# Side-chain replacements in a minibinder against a DUF2202 domain-containing protein

The target is a DUF2202 domain-containing protein from Bacteria candidate phyla.

Target sequence: MEVADLTYPAAQLPSSVATALDLALDDEYKALATYQATVESLGAVRPFIMIIRAEEQHIAALKALYDKYSLEIPANRWLGNIASPSTLQQACSDGVQAEIANAALYQEQLLPQVVQYPDITSVFMALSQASEQKHLPAFEKCQ

Starting binder sequence: QPPFSPRELEIRHKAFKAELAGPNKKGRTLEDMSDEEIEALVRRLWRKYFGPPSPDLRFAIKAAKLLR

Modelled complex:
């Protein structure tokens, strides 16, 4: 048996930490599905096309944590299941509300649960900051 | 006994992020840095605030690139 085939037992995550990962990923999945539906309806408009790329990176960062902790990665239940508003202004207004809620989710609910996990904390802080300081202002400009 | 309490970890992580995101001695921020510069910065700051680098460093590097 090669050393590379030996696995350490995954550090057992408390259920609260595993739930925090599931909630983070589900919210990023919802954002991706919502912004993709907008682009499908309204065309490749800003800021949606750039924010979609950021959401894909956010999801990849979260999935890497699932892989580290040997967790099964949930499917994106939102893809193909979100209607788009008919105007850019309404889509941007919806984006403002979604990004406010996303940043609050991390700061108020999720970050307190993961304080003992610097890897998870680092990712959550970056995602919260992207929502609050990059995505939210971008949507505010077109709402 | 863990080397840092939960409160101490919170304080250290906030300080880590603040120094990471702020301008360096030459006034440069993450957005001005290459991937290699970000990796070196994260490695240095991780050592400062958390101790010797570990495989977990890859997540802090990814987070820093997202902050860029």
């Amino acid at each position: 048996m090669e050393v590379a085939d030996l696995t350490y037992p995954a550090a057992q995550l408390p259920s609260s930490v595993a739930t925090a990962l599931d909630l983070a990923l589900d919210d990023e999945y919802k954002a991706l599905a919502t912004y993709q539906a907008t682009v499908e309806s309204l065309g490749a408009v800003r800021p949606f096309i750039m924010i979609i790329r950021a959401e894909e990176q956010h999801i990849a960062a979260l999935k890497a944590l699932y892989d580290k902790y040997s967790l099964e990665i949930p499917a994106n239940r939102w893809l193909g299941n979100i209607a788009s508003p008919s105007t850019l202004q309404q889509a941007c207004s919806d984006g403002v509300q979604a990004e406010i809620a996303n940043a609050a989710l991390y700061q108020e609910q999720l970050l307190p649960q993961v304080v003992q996990y610097p890897d998870i904390t680092s990712v959550f802080m970056a995602l919260s900051q992207a929502s609050e300081q990059k995505h939210l202002p971008a949507f505010e400009k077109c709402q | 006994q863990p080397p840092f309490s939960p409160r101490e970890l919170e304080i250290r992580h906030k300080a880590f992020k603040a120094e990471l995101a702020g301008p360096n001695k030459k006034g440069r921020t993450l957005e001005d840095m290459s991937d290699e510069e970000i990796e070196a910065l994260v490695r240095r700051l991780w050592r400062k605030y958390f101790g010797p680098p570990s495989p977990d460093l890859r997540f802090a590097i990814k987070a820093a690139k997202l902050l860029r």

Nothing here is measured in a laboratory: every structure is predicted, and each effect is judged by how the modelled interface scores.

(1) The binder replacement p.Arg43Glu, in helix 2, is predicted to be neutral. Neither side chain makes lasting contact with the target, which may explain why the charge reversal is tolerated, although binder His13 loses its hydrogen bond to target Ser122. The starting design remains the incumbent, the best design so far.

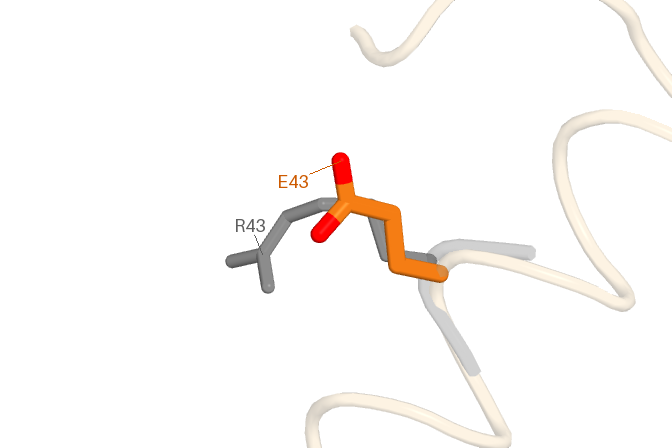
Close-up of p.Arg43Glu, with the old side chain gray and the new one orange; target residues, blue in other close-ups, are too distant to appear. The close-ups each come from a single predicted structure, whose polar contacts are dashed; the text counts only contacts that most of the models share.

(2) Together, p.Glu10Pro in helix 1 and p.Arg58Ala in helix 3 score above the incumbent and are carried forward. Pro10 rests against target Val115, as the glutamate does. Ala58 gives up a marginal contact with target Lys68, and binder Lys62 leaves target Ala61. These contacts do not explain the gain, and neither replacement can be credited alone.

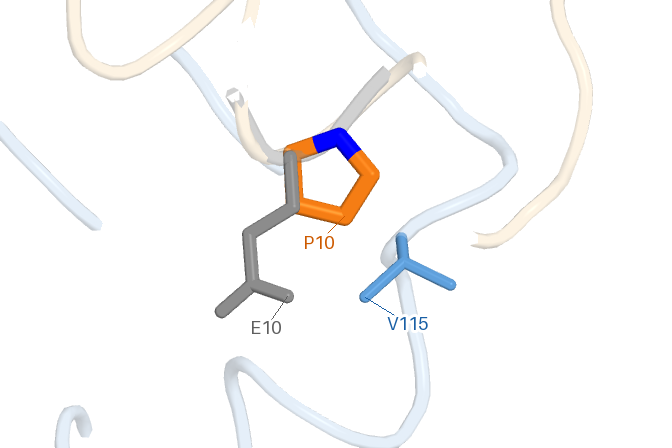
The p.Glu10Pro site beside target Val115.

(3) With p.Lys17Arg in helix 1 and p.Phe59His in helix 3, predicted affinity falls sharply. The variant cannot be placed reliably on the target. In the incumbent, Lys17 touches target Met125 and hydrogen-bonds to Gln129, while Phe59 sits among target Ala64, Leu65, Lys68, Asp119 and Val123. A smaller, more polar ring may suit that partly nonpolar pocket poorly, but the two effects are not separated.

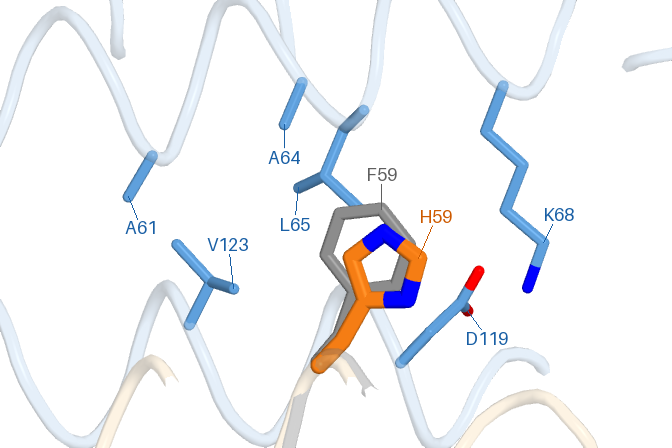
The p.Phe59His site among target Ala64, Leu65, Lys68, Asp119 and Val123.

(4) On its own, p.Phe59Arg is predicted to be strongly deleterious. No dependable binding geometry remains. The likely cause is the exchange of a hydrophobic ring for a charged group next to target Leu65 and Val123, a cost that nearby Asp119 apparently cannot offset.

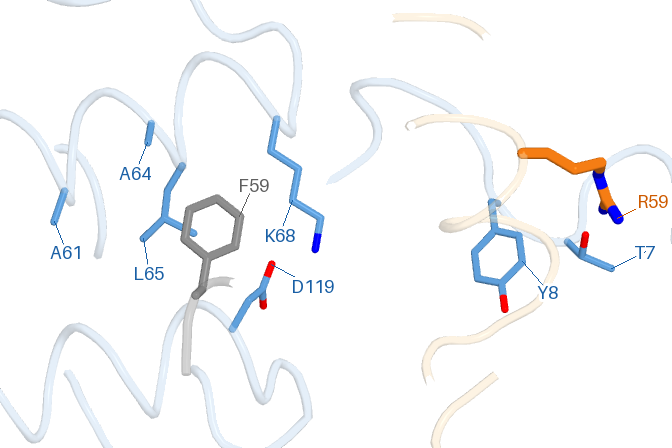
The p.Phe59Arg variant laid onto the incumbent's pose, near target Ala64, Leu65, Lys68 and Asp119.

(5) The combination of p.Pro10Thr, p.His13Arg, p.Phe59Arg and p.Leu66Val scores far below the incumbent. Its placement is uncertain. Before replacement, His13 in helix 1 meets target Pro118, Thr121 and Met125, and Leu66 in helix 3 meets target Gln57 and Ala126. Because Arg59 alone produces a large drop, this step says little about the other replacements.

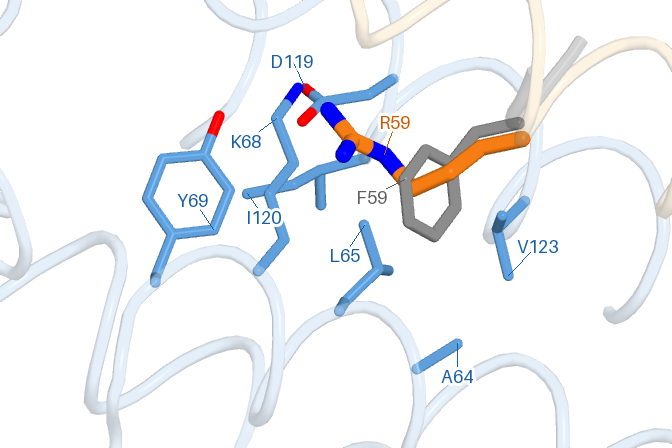
The p.Phe59Arg site of the combined variant, overlaid on the incumbent's pose by target Leu65, Tyr69, Asp119 and Val123.

(6) A variant carrying p.Ser5Leu, p.Trp46Phe, p.Phe59Thr and p.Leu67Thr is markedly inferior by the score. It yields no trustworthy complex. The incumbent's Ser5 and Trp46 only graze the target, whereas Leu67 lies against target Ala126 and Gln129 and makes a backbone hydrogen bond to Lys134. Small, polar threonines at 59 and 67 plausibly remove too much nonpolar surface, though neither is tested alone.

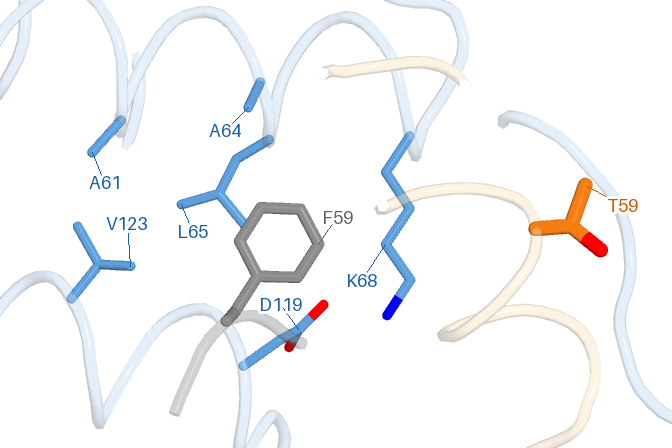
The p.Phe59Thr site superposed on the incumbent's pose, with target Ala64, Leu65 and Val123.

(7) The helix 3 replacement p.Lys62Met leaves predicted affinity about level and is not retained. Lysine skims target Ala64, while methionine settles against target Ala61. An uncharged chain suits an alanine neighbour, but this contact brings no evident gain.

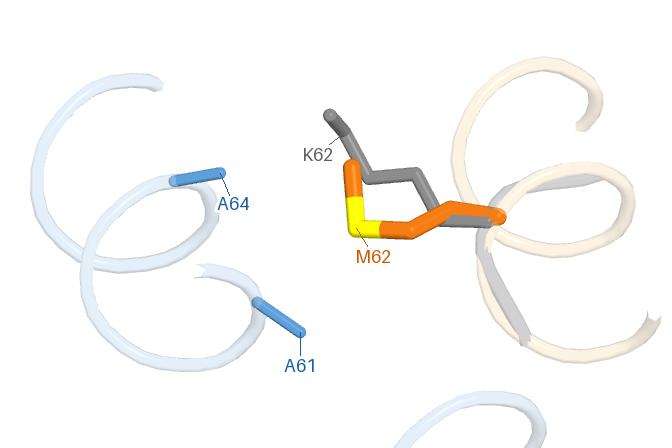
The p.Lys62Met site beside target Ala61 and Ala64.

(8) Predicted affinity falls steeply with p.Leu9Ala, p.His13Ala, p.Asp56Asn and p.Phe59Tyr. The new interface is too uncertain to describe. The alanines shorten two helix 1 side chains, including Leu9, which contacts target Gln116. In helix 3, asparagine lacks the charge with which Asp56 forms a salt bridge to target Lys68. Any of these losses, or the added hydroxyl at 59, could contribute.

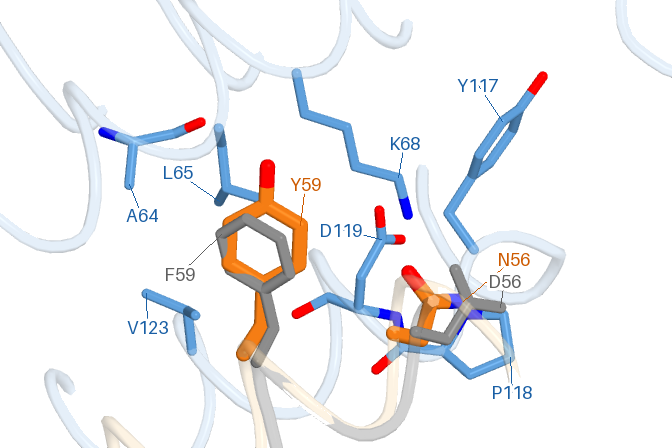
The p.Phe59Tyr and p.Asp56Asn sites laid onto the incumbent's pose, near target Leu65, Lys68, Pro118 and Asp119.

(9) The single replacement p.Pro6Tyr, at the start of helix 1, scores far below the incumbent. Proline nestles against target Gln116, whereas tyrosine finds no stable partner. The bulky ring may be hard to accommodate, but the lost contact alone does not explain so large a drop.

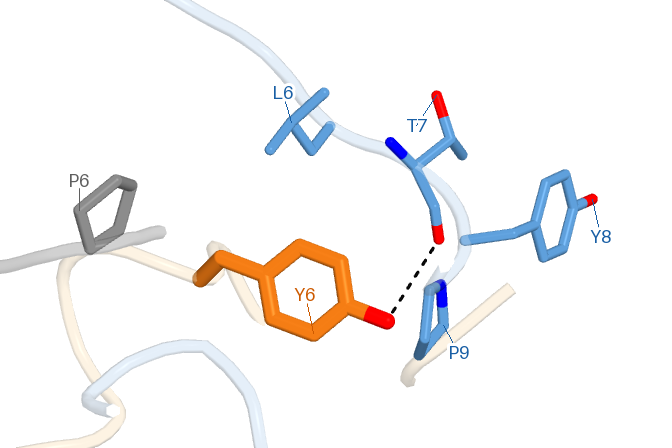
The p.Pro6Tyr site, with the old binder laid onto the new pose, near target Leu6, Thr7, Tyr8 and Pro9.

(10) The set p.Phe4Val, p.Ser5Thr, p.Leu9Phe and p.Leu66Lys is predicted to be highly deleterious. No reliable arrangement emerges. Binder loop residues 4 and 5 have only faint contact with target Gln116 beforehand. Extra bulk at 9, or a charge at 66 beside target Ala126, therefore seems a likelier cause, although neither is isolated.

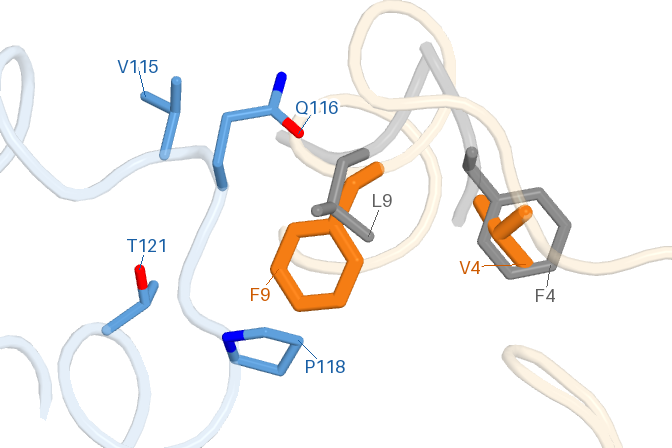
The p.Leu9Phe and p.Phe4Val sites overlaid on the incumbent's pose, with target Val115, Gln116, Pro118 and Thr121.

(11) With p.Lys17Phe, predicted affinity rises, and the variant becomes the incumbent. The lysine's hydrogen bond to target Gln129 disappears, but the ring keeps the Met125 contact and also lies across Ala126 and Gln129. Broader nonpolar coverage of this target helix appears to be worth more than the polar link.

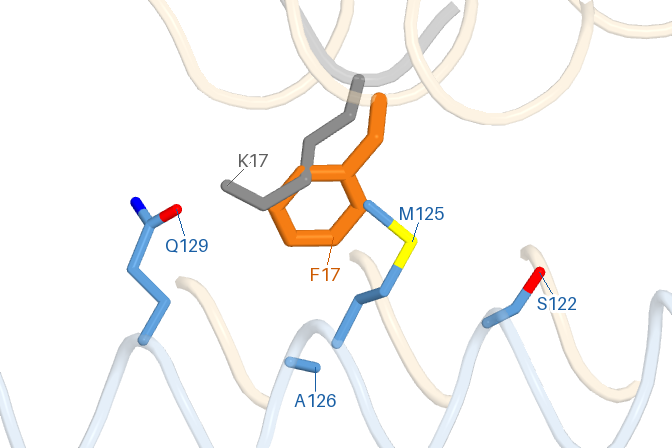
The p.Lys17Phe site facing target Ser122, Met125, Ala126 and Gln129.

(12) A variant with p.Pro6Ala, p.Pro10Glu, p.Ala58Pro and p.Lys62Ile is superior by the score, and all four replacements are kept. Ile62 packs against target Ala61, and the backbone of binder Pro55 gains a hydrogen bond to target Lys68. Ala6 and the restored Glu10 make looser contact around target Val115 and Gln116 than the prolines do. Pro58 stays clear of the target but might stiffen the nearby backbone. The gain cannot be assigned to one replacement, particularly as Met62 reaches the same alanine without benefit in step 7.

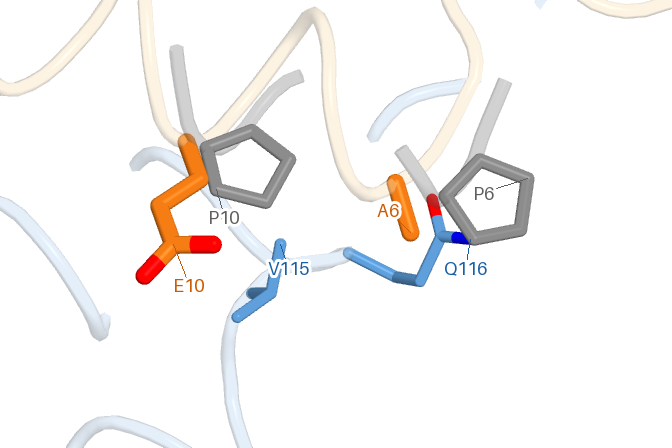
The p.Pro6Ala and p.Pro10Glu sites near target Val115 and Gln116.

(13) In the binder's N-terminal loop, p.Pro3Leu is predicted to be neutral and is not adopted. Neither residue engages the target consistently, so the added hydrophobic surface presumably goes unused.

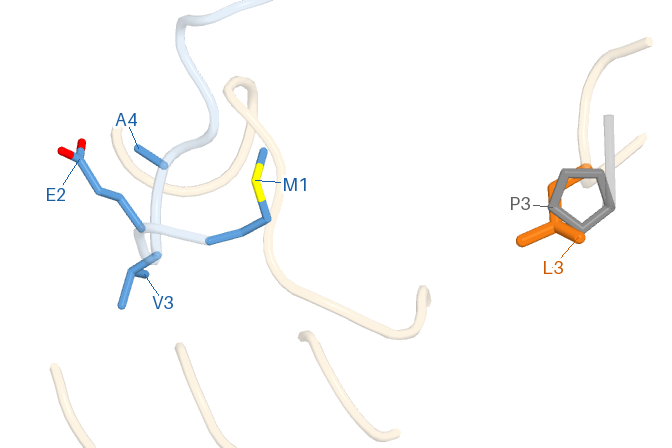
The p.Pro3Leu site with target Met1, Glu2, Val3 and Ala4.

(14) The pair p.Asp56Arg and p.Phe59Leu is far inferior by the score. Arg56 merely brushes target Lys68, trading the salt bridge for a like charge and losing contact with Pro118 and Asp119. Leu59 stays in the pocket but no longer reaches target Val123. The binder shifts, so that its His13 hydrogen-bonds to the backbone of target Pro118 and its Ala63 meets target Val123. These additions apparently fail to compensate, and either replacement could be responsible.

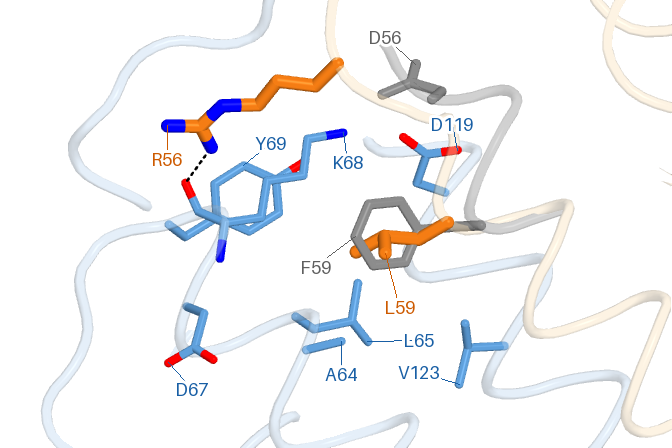
The p.Phe59Leu and p.Asp56Arg sites among target Leu65, Lys68, Asp119 and Val123.

(15) The helix 1 replacement p.Lys14Phe scores level with the incumbent, which stands. The lysine's slight contact with target Met125 is lost, while binder Glu10 sits more firmly against target Val115. Unlike the ring at 17, this one finds no surface to cover.

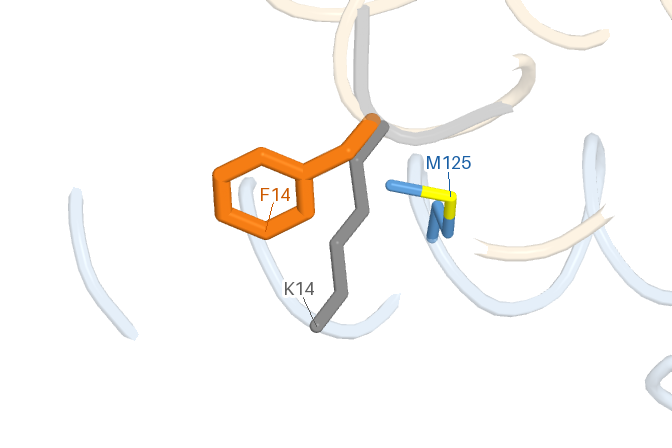
The p.Lys14Phe site near target Met125.

(16) Predicted affinity is essentially unchanged by p.Pro55Asp, in the loop before helix 3, so proline stays. Aspartate preserves the backbone hydrogen bond to target Lys68 and adds packing and a salt bridge there, while binder Trp46 closes onto target Pro118. A further acid may add little because that lysine already pairs with binder Asp56.

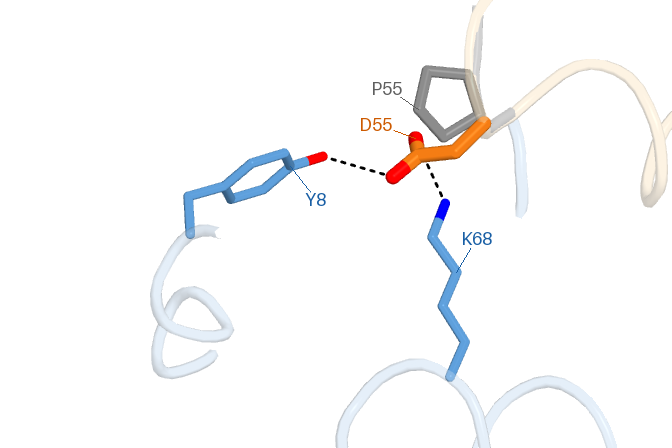
The p.Pro55Asp site with target Tyr8 and Lys68.

(17) Jointly, p.Pro3Glu and p.Phe59Tyr are predicted to be neutral, and neither is kept. Position 3 remains unengaged. Tyr59 loses target Val123 but holds Ala64, Leu65, Lys68 and Asp119, suggesting that a six-membered aromatic ring matters more than that one contact. Tyrosine alone is thus unlikely to explain step 8, although the surrounding sequence differs.

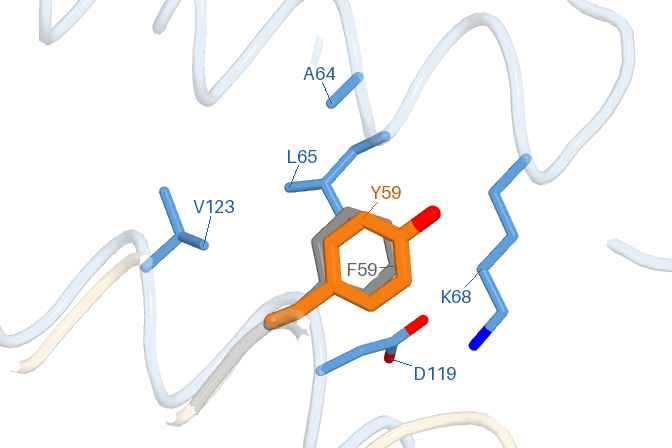
The p.Phe59Tyr site among target Ala64, Leu65, Lys68, Asp119 and Val123.

(18) Combining p.Pro3Trp, p.Glu10Ile, p.His13Leu and p.Phe59Tyr gives a variant that scores below the incumbent. Trp3 has no persistent partner, Ile10 lies against target Val115, and Tyr59 sits as in step 17. Leu13 retains only target Thr121, giving up Pro118, Ser122 and Met125 along with the serine hydrogen bond. Binder Phe17 also moves from target Ala126 and Gln129 towards Ser122. Loss of the histidine is the most plausible cause, though it is not tested alone.

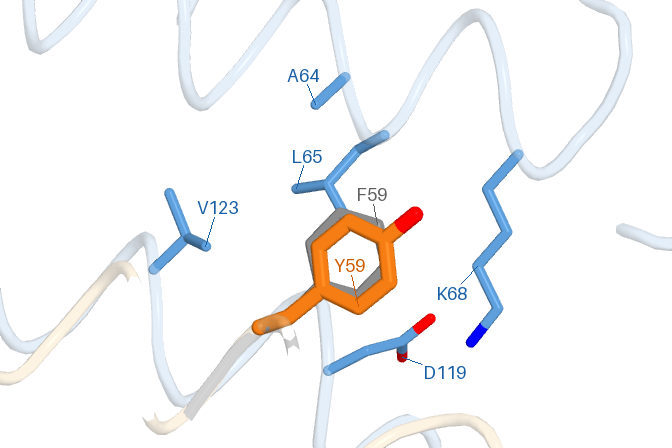
The p.Phe59Tyr site of this four-replacement variant, with target Ala64, Leu65, Lys68, Asp119 and Val123.

The best design overall is that of step 12, which scores far above the start and has a confidently predicted interface. Its net replacements are p.Pro6Ala, p.Lys17Phe, p.Arg58Pro and p.Lys62Ile.

Final binder sequence: QPPFSARELEIRHKAFFAELAGPNKKGRTLEDMSDEEIEALVRRLWRKYFGPPSPDLPFAIIAAKLLR

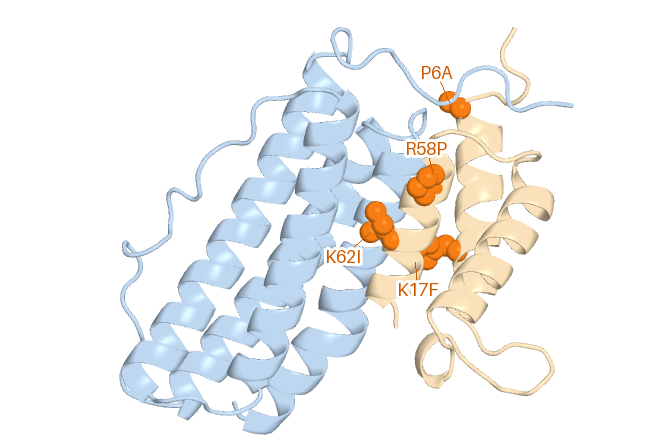
The whole final complex, with the target pale blue, the binder pale orange and side chains that differ from the start as orange spheres.

In binder helix 3, the predictions favor phenylalanine at 59, in the pocket around target Leu65 and Val123, with tyrosine tolerated. The best model flanks it with an acid at 56 for target Lys68 and with nonpolar Ile62, Ala63, Leu66 and Leu67. Binder backbone hydrogen bonds link position 55 to target Lys68, and positions 67 and 68 to target Lys134. In helix 1, the predictions favor phenylalanine at 17 over target Met125, Ala126 and Gln129, the only gain traced to a single replacement. Less directly, they support histidine at 13 for target Ser122 and leucine at 9 for target Val115 and Gln116.

The predictions most clearly disfavor arginine at 59 and tyrosine at 6. Combined replacements also argue against smaller side chains at 59, removal of the acid at 56 and loss of His13. Added hydrophobic bulk at 3 or 14, or another salt bridge from 55, brings no predicted benefit.